# Side-chain substitutions in a minibinder against an HPr family protein

The binder covers a largely helical surface of an HPr family phosphocarrier protein from Pumilibacter. One target helix presents glutamines and a pair of arginines, while a neighbouring helix exposes leucine, methionine and isoleucine. The 93-residue minibinder meets this surface with its second and third helices.

Target sequence: MVFKETAVGRVFTHTDAQQIVGRCMRYDSEITFEMGTKKINGKSLMGVISMALKSDDVVTVIAKGDDQEDALAAAVKMLSAKHPE

Starting binder: SELDKLVEKVKKLIEKALKKLKKRKKKAKKKAEEEDDDEIEEEIDKLEIKIIALEIFKKNPDDDVKEFIEQGEVDDLRDALRDLIELLQSLIN

Predicted complex (target, then binder):
Amino acid sequence: MVFKETAVGRVFTHTDAQQIVGRCMRYDSEITFEMGTKKINGKSLMGVISMALKSDDVVTVIAKGDDQEDALAAAVKMLSAKHPE
Amino acid sequence: SELDKLVEKVKKLIEKALKKLKKRKKKAKKKAEEEDDDEIEEEIDKLEIKIIALEIFKKNPDDDVKEFIEQGEVDDLRDALRDLIELLQSLIN
């Protein structure tokens, strides 16, 4: 498995949470977001909505599977982006 | 129970939201056949992503609820369902 810690780049709306889940679903790997003591499945819509991600939150992304490095890179890019996309 | 009612409302709203998103995607794909425009292709990609997120939840909504409980966030479950309802309503309107 692979992991990377990142700072969240902006405030994420519920629509942004939908985008995160949908993009995570493109990867076969399991994707987990750790924030404090919480472990959230990156493919869980309710889970990601509940994170209420905002600027400078610190999240550890964990990816495990055949495409884990691609999944990790994509998830970190999404979370650290300063603008939607 | 109140929780069951919220889940059932989510299931009904998901169907309406998916119908709206799929209709928008079909319209955007038709426009893409007429124009070679990067903004149209981005719109299609964003719509596909939104559809995938809802399709996964719709397939096994009880699994999403179960995962939420397993994370020890039971107090937030009702709030998460209400937030999801708000998202779905915004997609319909």

All structures and outcomes here come from prediction rather than experiment. Each trial modifies the best design so far, the incumbent, and is compared with it. Substitutions always refer to the binder.

## 1. D45H and E67D

Engineered into the starting design, D45H and E67D are predicted to loosen binding greatly. Binder Asp45 originally forms salt bridges with target Arg23 and Arg26, whereas Glu67 only grazes target Asn41 and Ser44. The variant cannot be placed reliably, but losing the charge opposite the arginines is a plausible cause.

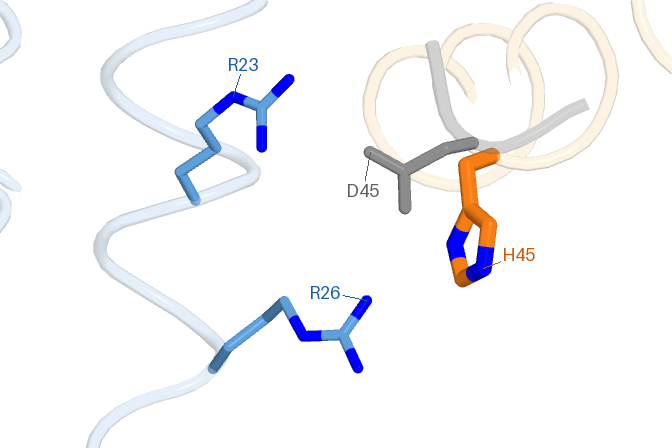
D45H beside target Arg23 and Arg26, with the old side chain gray, the new one orange and target residues blue. Each close-up shows one of several predicted models, with close polar atoms joined by dashes; some don't hold up in repeat predictions, and the text doesn't count them.

## 2. K50H, A53M and L87Q

In this binder, K50H, A53M and L87Q sharply reduce predicted binding. All three original residues lie against target Gln18, with Lys50 also making a backbone hydrogen bond to it. No dependable complex emerges, although methionine may crowd the space where Ala53 meets target Val21.

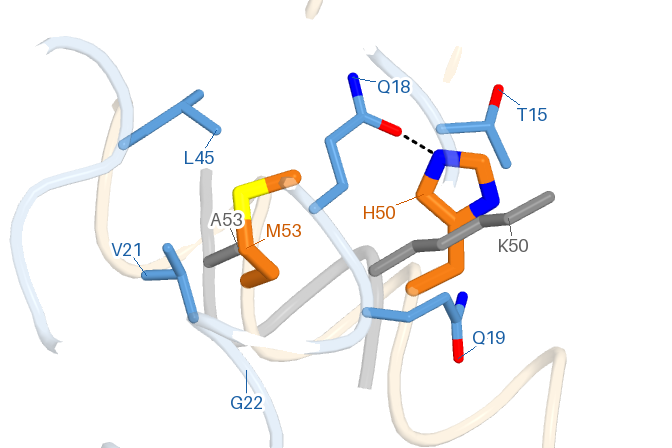
A53M and K50H near target Gln18, Gln19 and Val21.

## 3. L21F and D45S

With L21F and D45S, modelled recognition of the target is far poorer. Binder Leu21, in the first helix, only brushes target Gln18, while serine cannot reproduce the salt bridges of Asp45. The binding orientation is again uncertain, consistent with a need for acid at position 45.

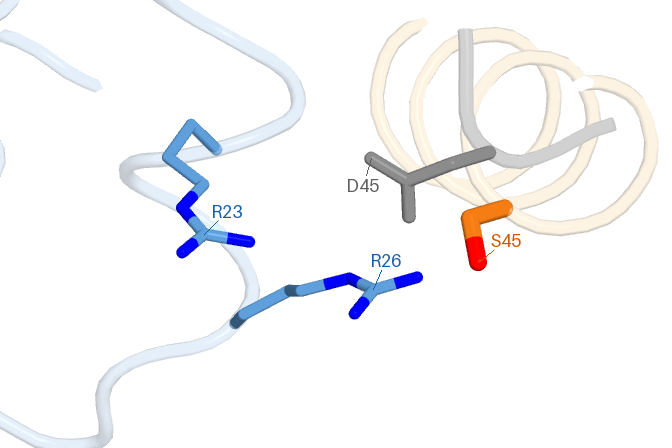
D45S opposite target Arg23 and Arg26.

## 4. A53V, L54R and E86Q

Once A53V, L54R and E86Q are made, the predicted interaction is severely undermined. Binder Leu54 and Glu86 are marginal contacts, but Ala53 sits against target Gln18 and Val21. Branched valine may fit poorly there, though without a reliable complex the three effects cannot be separated.

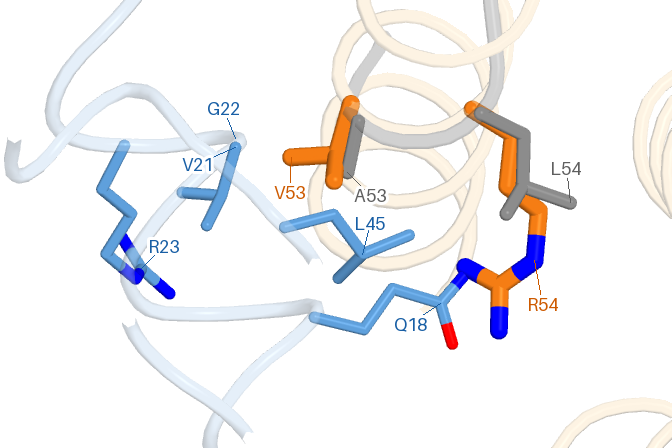
A53V and L54R, superimposed on the incumbent's pose, near target Gln18, Val21 and Leu45.

## 5. K46R, L54I and E73H

The computed effect of K46R, L54I and E73H is to reduce binding greatly. Binder Lys46 makes a backbone hydrogen bond to target Gln19, while Leu54 and the loop residue Glu73 scarcely reach the target. The variant finds no settled position, and these modest contacts do not explain why.

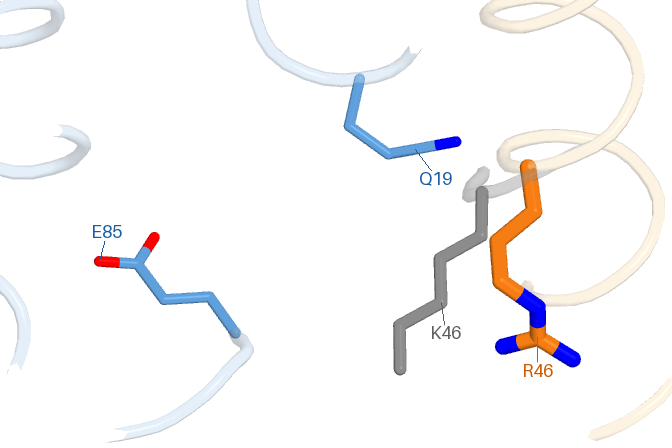
K46R near target Gln19 and Glu85.

## 6. D64H and E67G

Introduced together, D64H and E67G are expected to loosen binding substantially. Binder Asp64 hydrogen-bonds to target Ser44 and rests against Met46; histidine keeps only a faint contact with Ser44. Gly67 gives up marginal contacts and may also weaken the second helix.

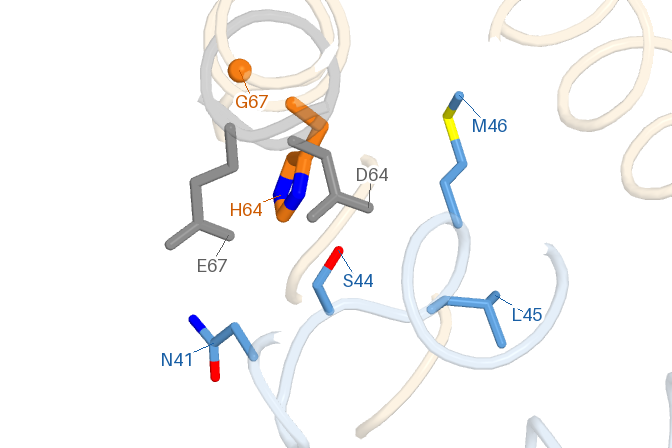
D64H and E67G near target Asn41, Ser44 and Met46.

## 7. E42H and L87S

In this binder, E42H and L87S greatly reduce computed binding. Binder Glu42 barely reaches target Glu85, whereas Leu87 covers target His14, Thr15 and Gln18. No trustworthy arrangement results; small, polar serine probably cannot replace that packing.

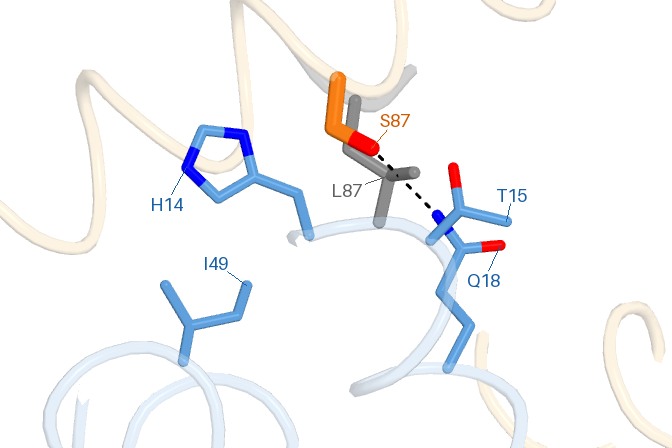
L87S beside target His14, Thr15 and Gln18.

## 8. I49D

In the I49D variant, predicted recognition of the target is far better. Binder Ile49 lies against target Gln19, Gly22, Arg23 and Arg26 without complementing their charge. Aspartate retains the packing against the first three and forms salt bridges with both arginines, while binder Asp45 gains a backbone hydrogen bond to target Arg26. Charge pairing probably explains the gain from this single substitution, and the variant becomes the incumbent.

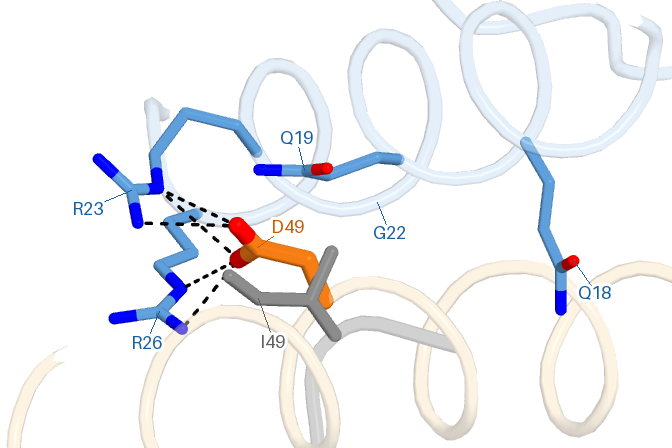
I49D among target Gln19, Gly22, Arg23 and Arg26.

## 9. I52V, D83Y and L87I

Once I52V, D83Y and L87I are made, the modelled interaction is greatly undermined. Binder Val52 keeps target Met25 but loses Gly22, Tyr83 lacks aspartate's backbone hydrogen bond to target His14, and Ile87 no longer reaches target Gln18. Binder Asp45 also loses its bridge to target Arg23, so the damage appears distributed.

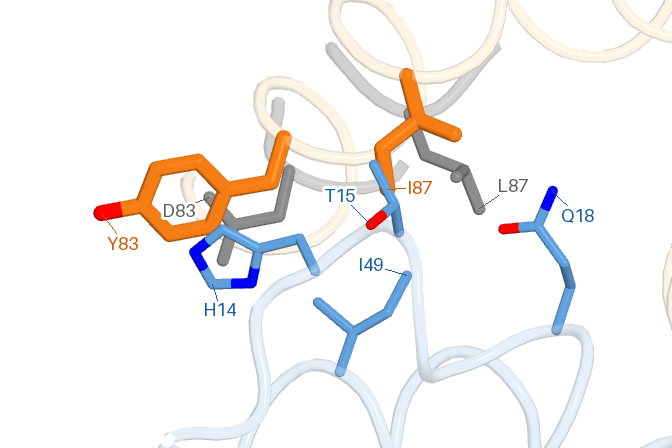
L87I and D83Y near target His14, Thr15, Gln18 and Ile49.

## 10. L91A

What L91A does to predicted binding is reduce it. Binder Leu91 only grazes target Gln18, and alanine makes no lasting contact. Yet both salt bridges of binder Asp45 disappear, suggesting that this peripheral leucine helps position the binder as a whole.

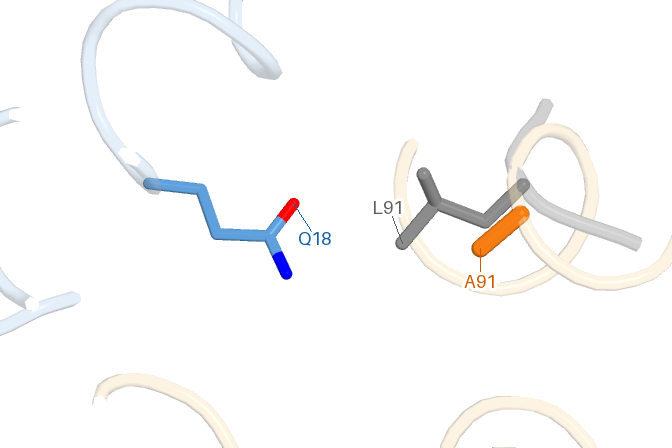
L91A near target Gln18.

## 11. E42R and I56G

Engineered into the incumbent, E42R and I56G tighten predicted binding. Binder Arg42 comes just within reach of target Glu85, while Gly56 surrenders most of isoleucine's contact with target Met25. Binder Ile52 gains packing against target Arg26. These small shifts do not clearly explain the improvement, but both substitutions are carried forward.

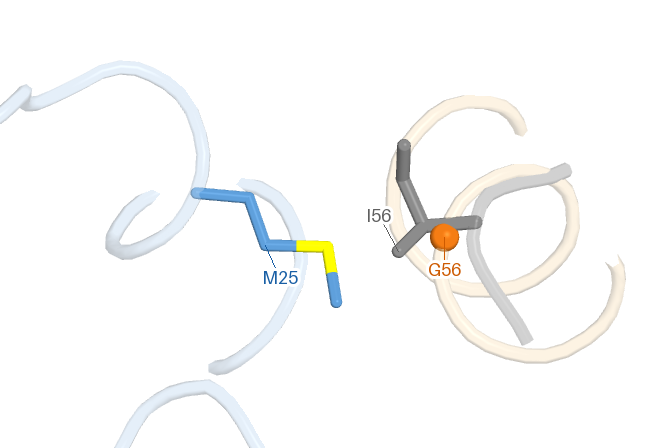
I56G beside target Met25.

## 12. K50M and D83A

In this binder, K50M and D83A leave computed binding about the same. Binder Met50 reproduces lysine's packing against target Thr15 and Gln18 and the backbone hydrogen bond to Gln18, suggesting that charge is dispensable here. Ala83 largely withdraws from target His14 and Ile49 without evident cost. The incumbent stands.

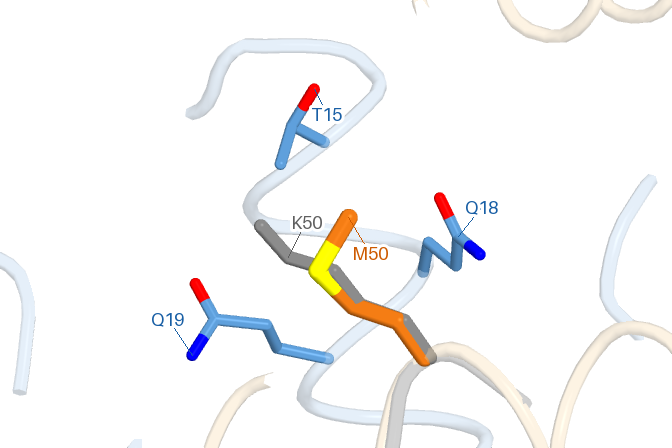
K50M near target Thr15, Gln18 and Gln19.

## 13. D64R and L87I

With D64R and L87I, predicted recognition is much poorer. Binder Asp64 hydrogen-bonds to target Ser44 and the backbone of Leu45; arginine instead reaches the backbone of target Lys43 and leaves Met46. Binder Ile87 trades target Thr15 and Gln18 for Ile49. Either rearrangement could be responsible.

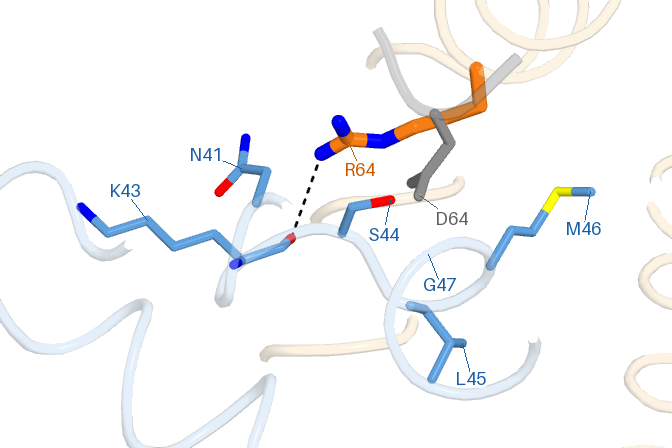
D64R near target Lys43, Ser44, Leu45 and Met46.

## 14. D49N, L77S and L91M

Once D49N, L77S and L91M are made, the expected interaction is undermined. Binder Asn49 keeps aspartate's packing but replaces its salt bridges with hydrogen bonds to target Gln19 and Arg26. Ser77 remains marginal at target Met46, and Met91 packs more closely against target Gln18. Lost charge is the likeliest explanation, though it is not isolated.

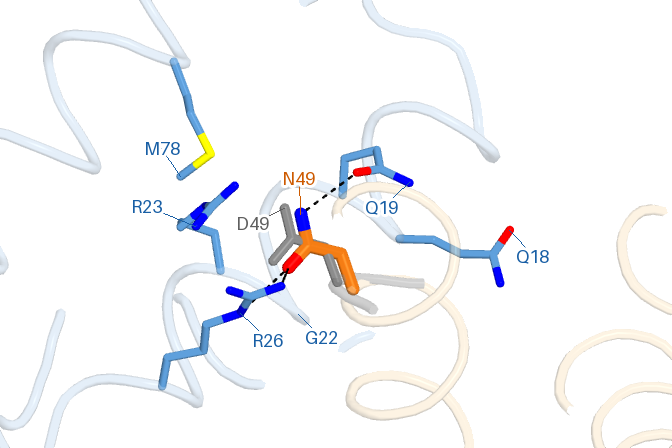
D49N among target Gln19, Gly22, Arg23 and Arg26.

## 15. E48Q and L54V

Relative to the incumbent, E48Q and L54V do essentially nothing to predicted binding. Binder Gln48, like glutamate, only skims target Arg26. Val54 retreats from target Gln18 while binder Leu91 gains contact with it, perhaps compensating. Neither substitution is kept.

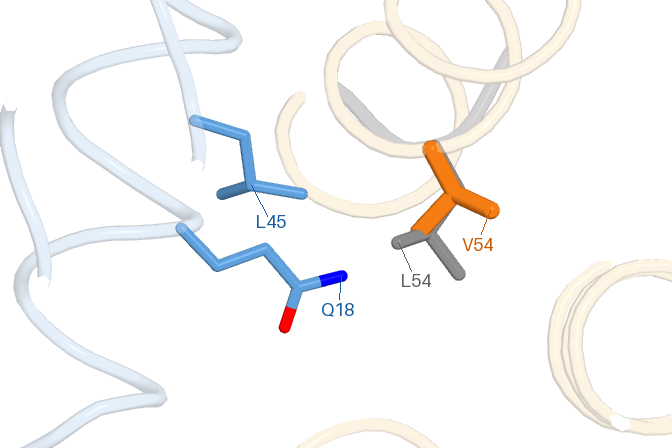
L54V near target Gln18 and Leu45.

## 16. E48H and I52L

Built into the incumbent, E48H and I52L preserve modelled binding. Binder His48 packs against target Arg26, which glutamate hardly reaches, while Leu52 retains target Gly22 and Arg26 but loses Met25. Gains and losses appear to balance, and the incumbent remains.

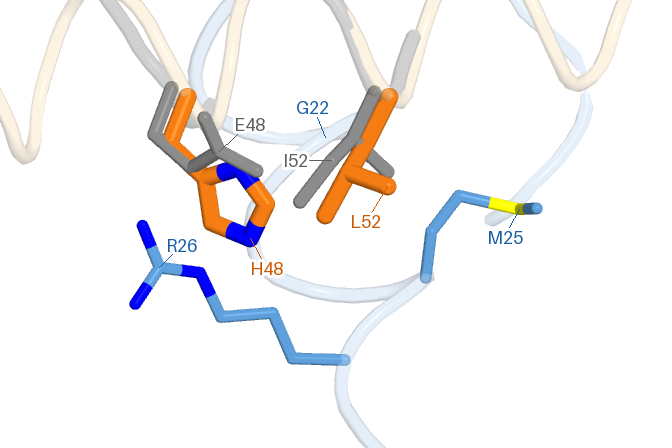
I52L and E48H near target Gly22, Met25 and Arg26.

## 17. D45E, I52L and P61I

In this binder, D45E, I52L and P61I boost predicted binding. Binder Glu45 keeps the salt bridge to target Arg23 and the backbone hydrogen bond to Arg26, but loses the Arg26 bridge. Leu52 packs more loosely than isoleucine, and Ile61 newly grazes target Met46. The contacts hardly account for the gain; removing proline may steady the second helix. All three substitutions are adopted.

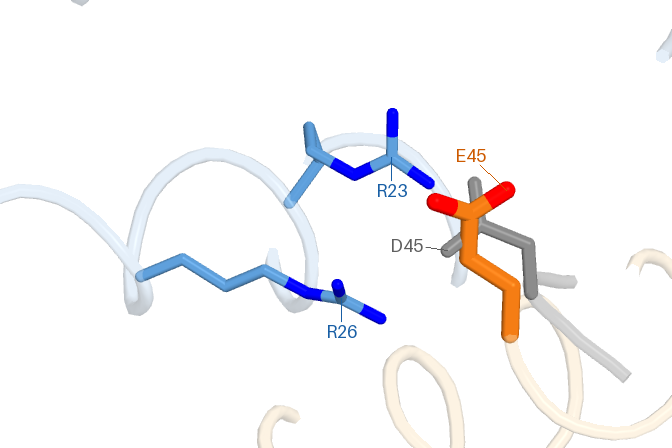
D45E opposite target Arg23 and Arg26.

## 18. L77N, A80Q and D83N

With L77N, A80Q and D83N, computed recognition is far poorer. Binder Asn77 abandons leucine's packing against target Met46, the larger Gln80 meets target Ser50, and Asn83 keeps target His14 but loses Ile49. The hydrogen bond from binder Asp64 to target Ser44 also disappears. Added polar bulk may disturb this largely hydrophobic patch.

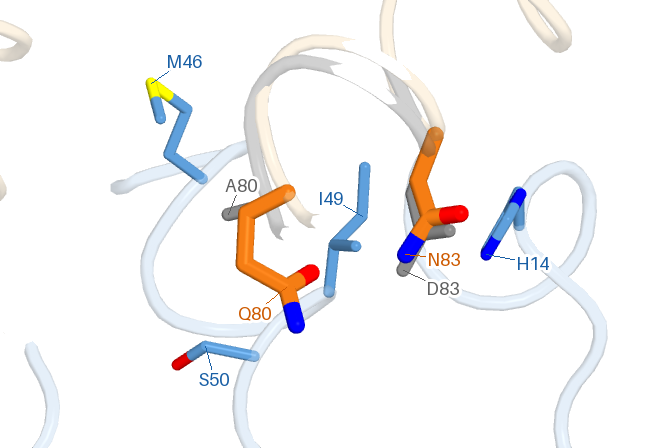
A80Q and D83N near target His14, Met46, Ile49 and Ser50.

## 19. L84Y

Once L84Y is made, the predicted interaction is severely undermined. Binder Leu84 nestles against target Leu45, Met46 and Ile49. Tyrosine loses Leu45, and binder Lys50 loses its contacts with target Gln18 and Gln19. The larger ring probably fits badly and displaces the neighbouring binder helix.

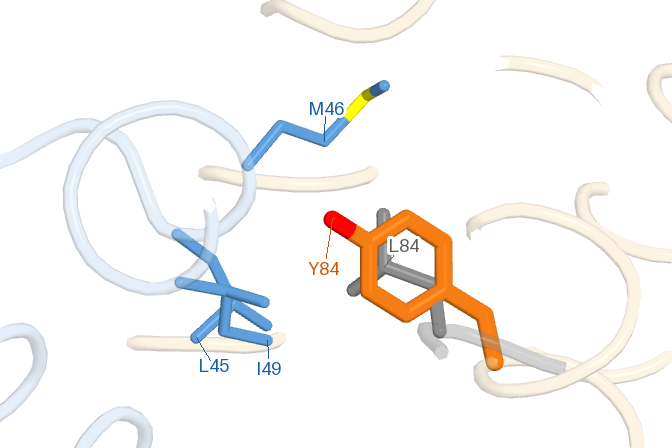
L84Y against target Leu45, Met46 and Ile49.

## The final design

The best design comes from trial 17 and carries E42R, D45E, I49D, I52L, I56G and P61I. It is predicted to bind far better than the starting design, with a confidently modelled interface.

Final binder: SELDKLVEKVKKLIEKALKKLKKRKKKAKKKAEEEDDDEIEREIEKLEDKILALEGFKKNIDDDVKEFIEQGEVDDLRDALRDLIELLQSLIN

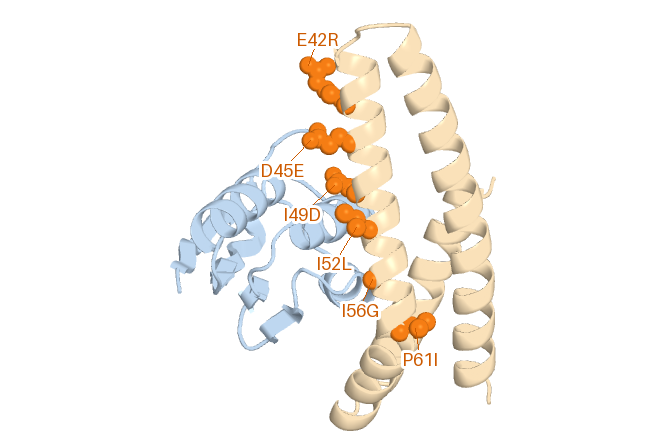
The final complex, with the target pale blue, the binder pale orange and side chains that differ from the start as orange spheres.

## What the target asks of a binder

The predictions favor acidic side chains opposite target Arg23 and Arg26. Aspartate at binder position 49 has the clearest support, alongside aspartate or glutamate at 45. Variants neutralizing either position fare worse, whereas Glu48 appears replaceable despite bridging to target Arg26 in the final model.

Around target Leu45, Met46 and Ile49, the models favor well-fitted hydrophobic packing from binder Phe57, Phe68, Leu77, Leu81 and especially Leu84, where tyrosine should be avoided. Evidence from combined substitutions also favors keeping binder Asp64 at target Ser44, a small Ala53 against target Gln18 and Val21, and Leu87 across target His14 and Gln18. Binder position 50 accepts lysine or methionine, but even the peripheral Leu91 is predicted to be better retained than shortened to alanine.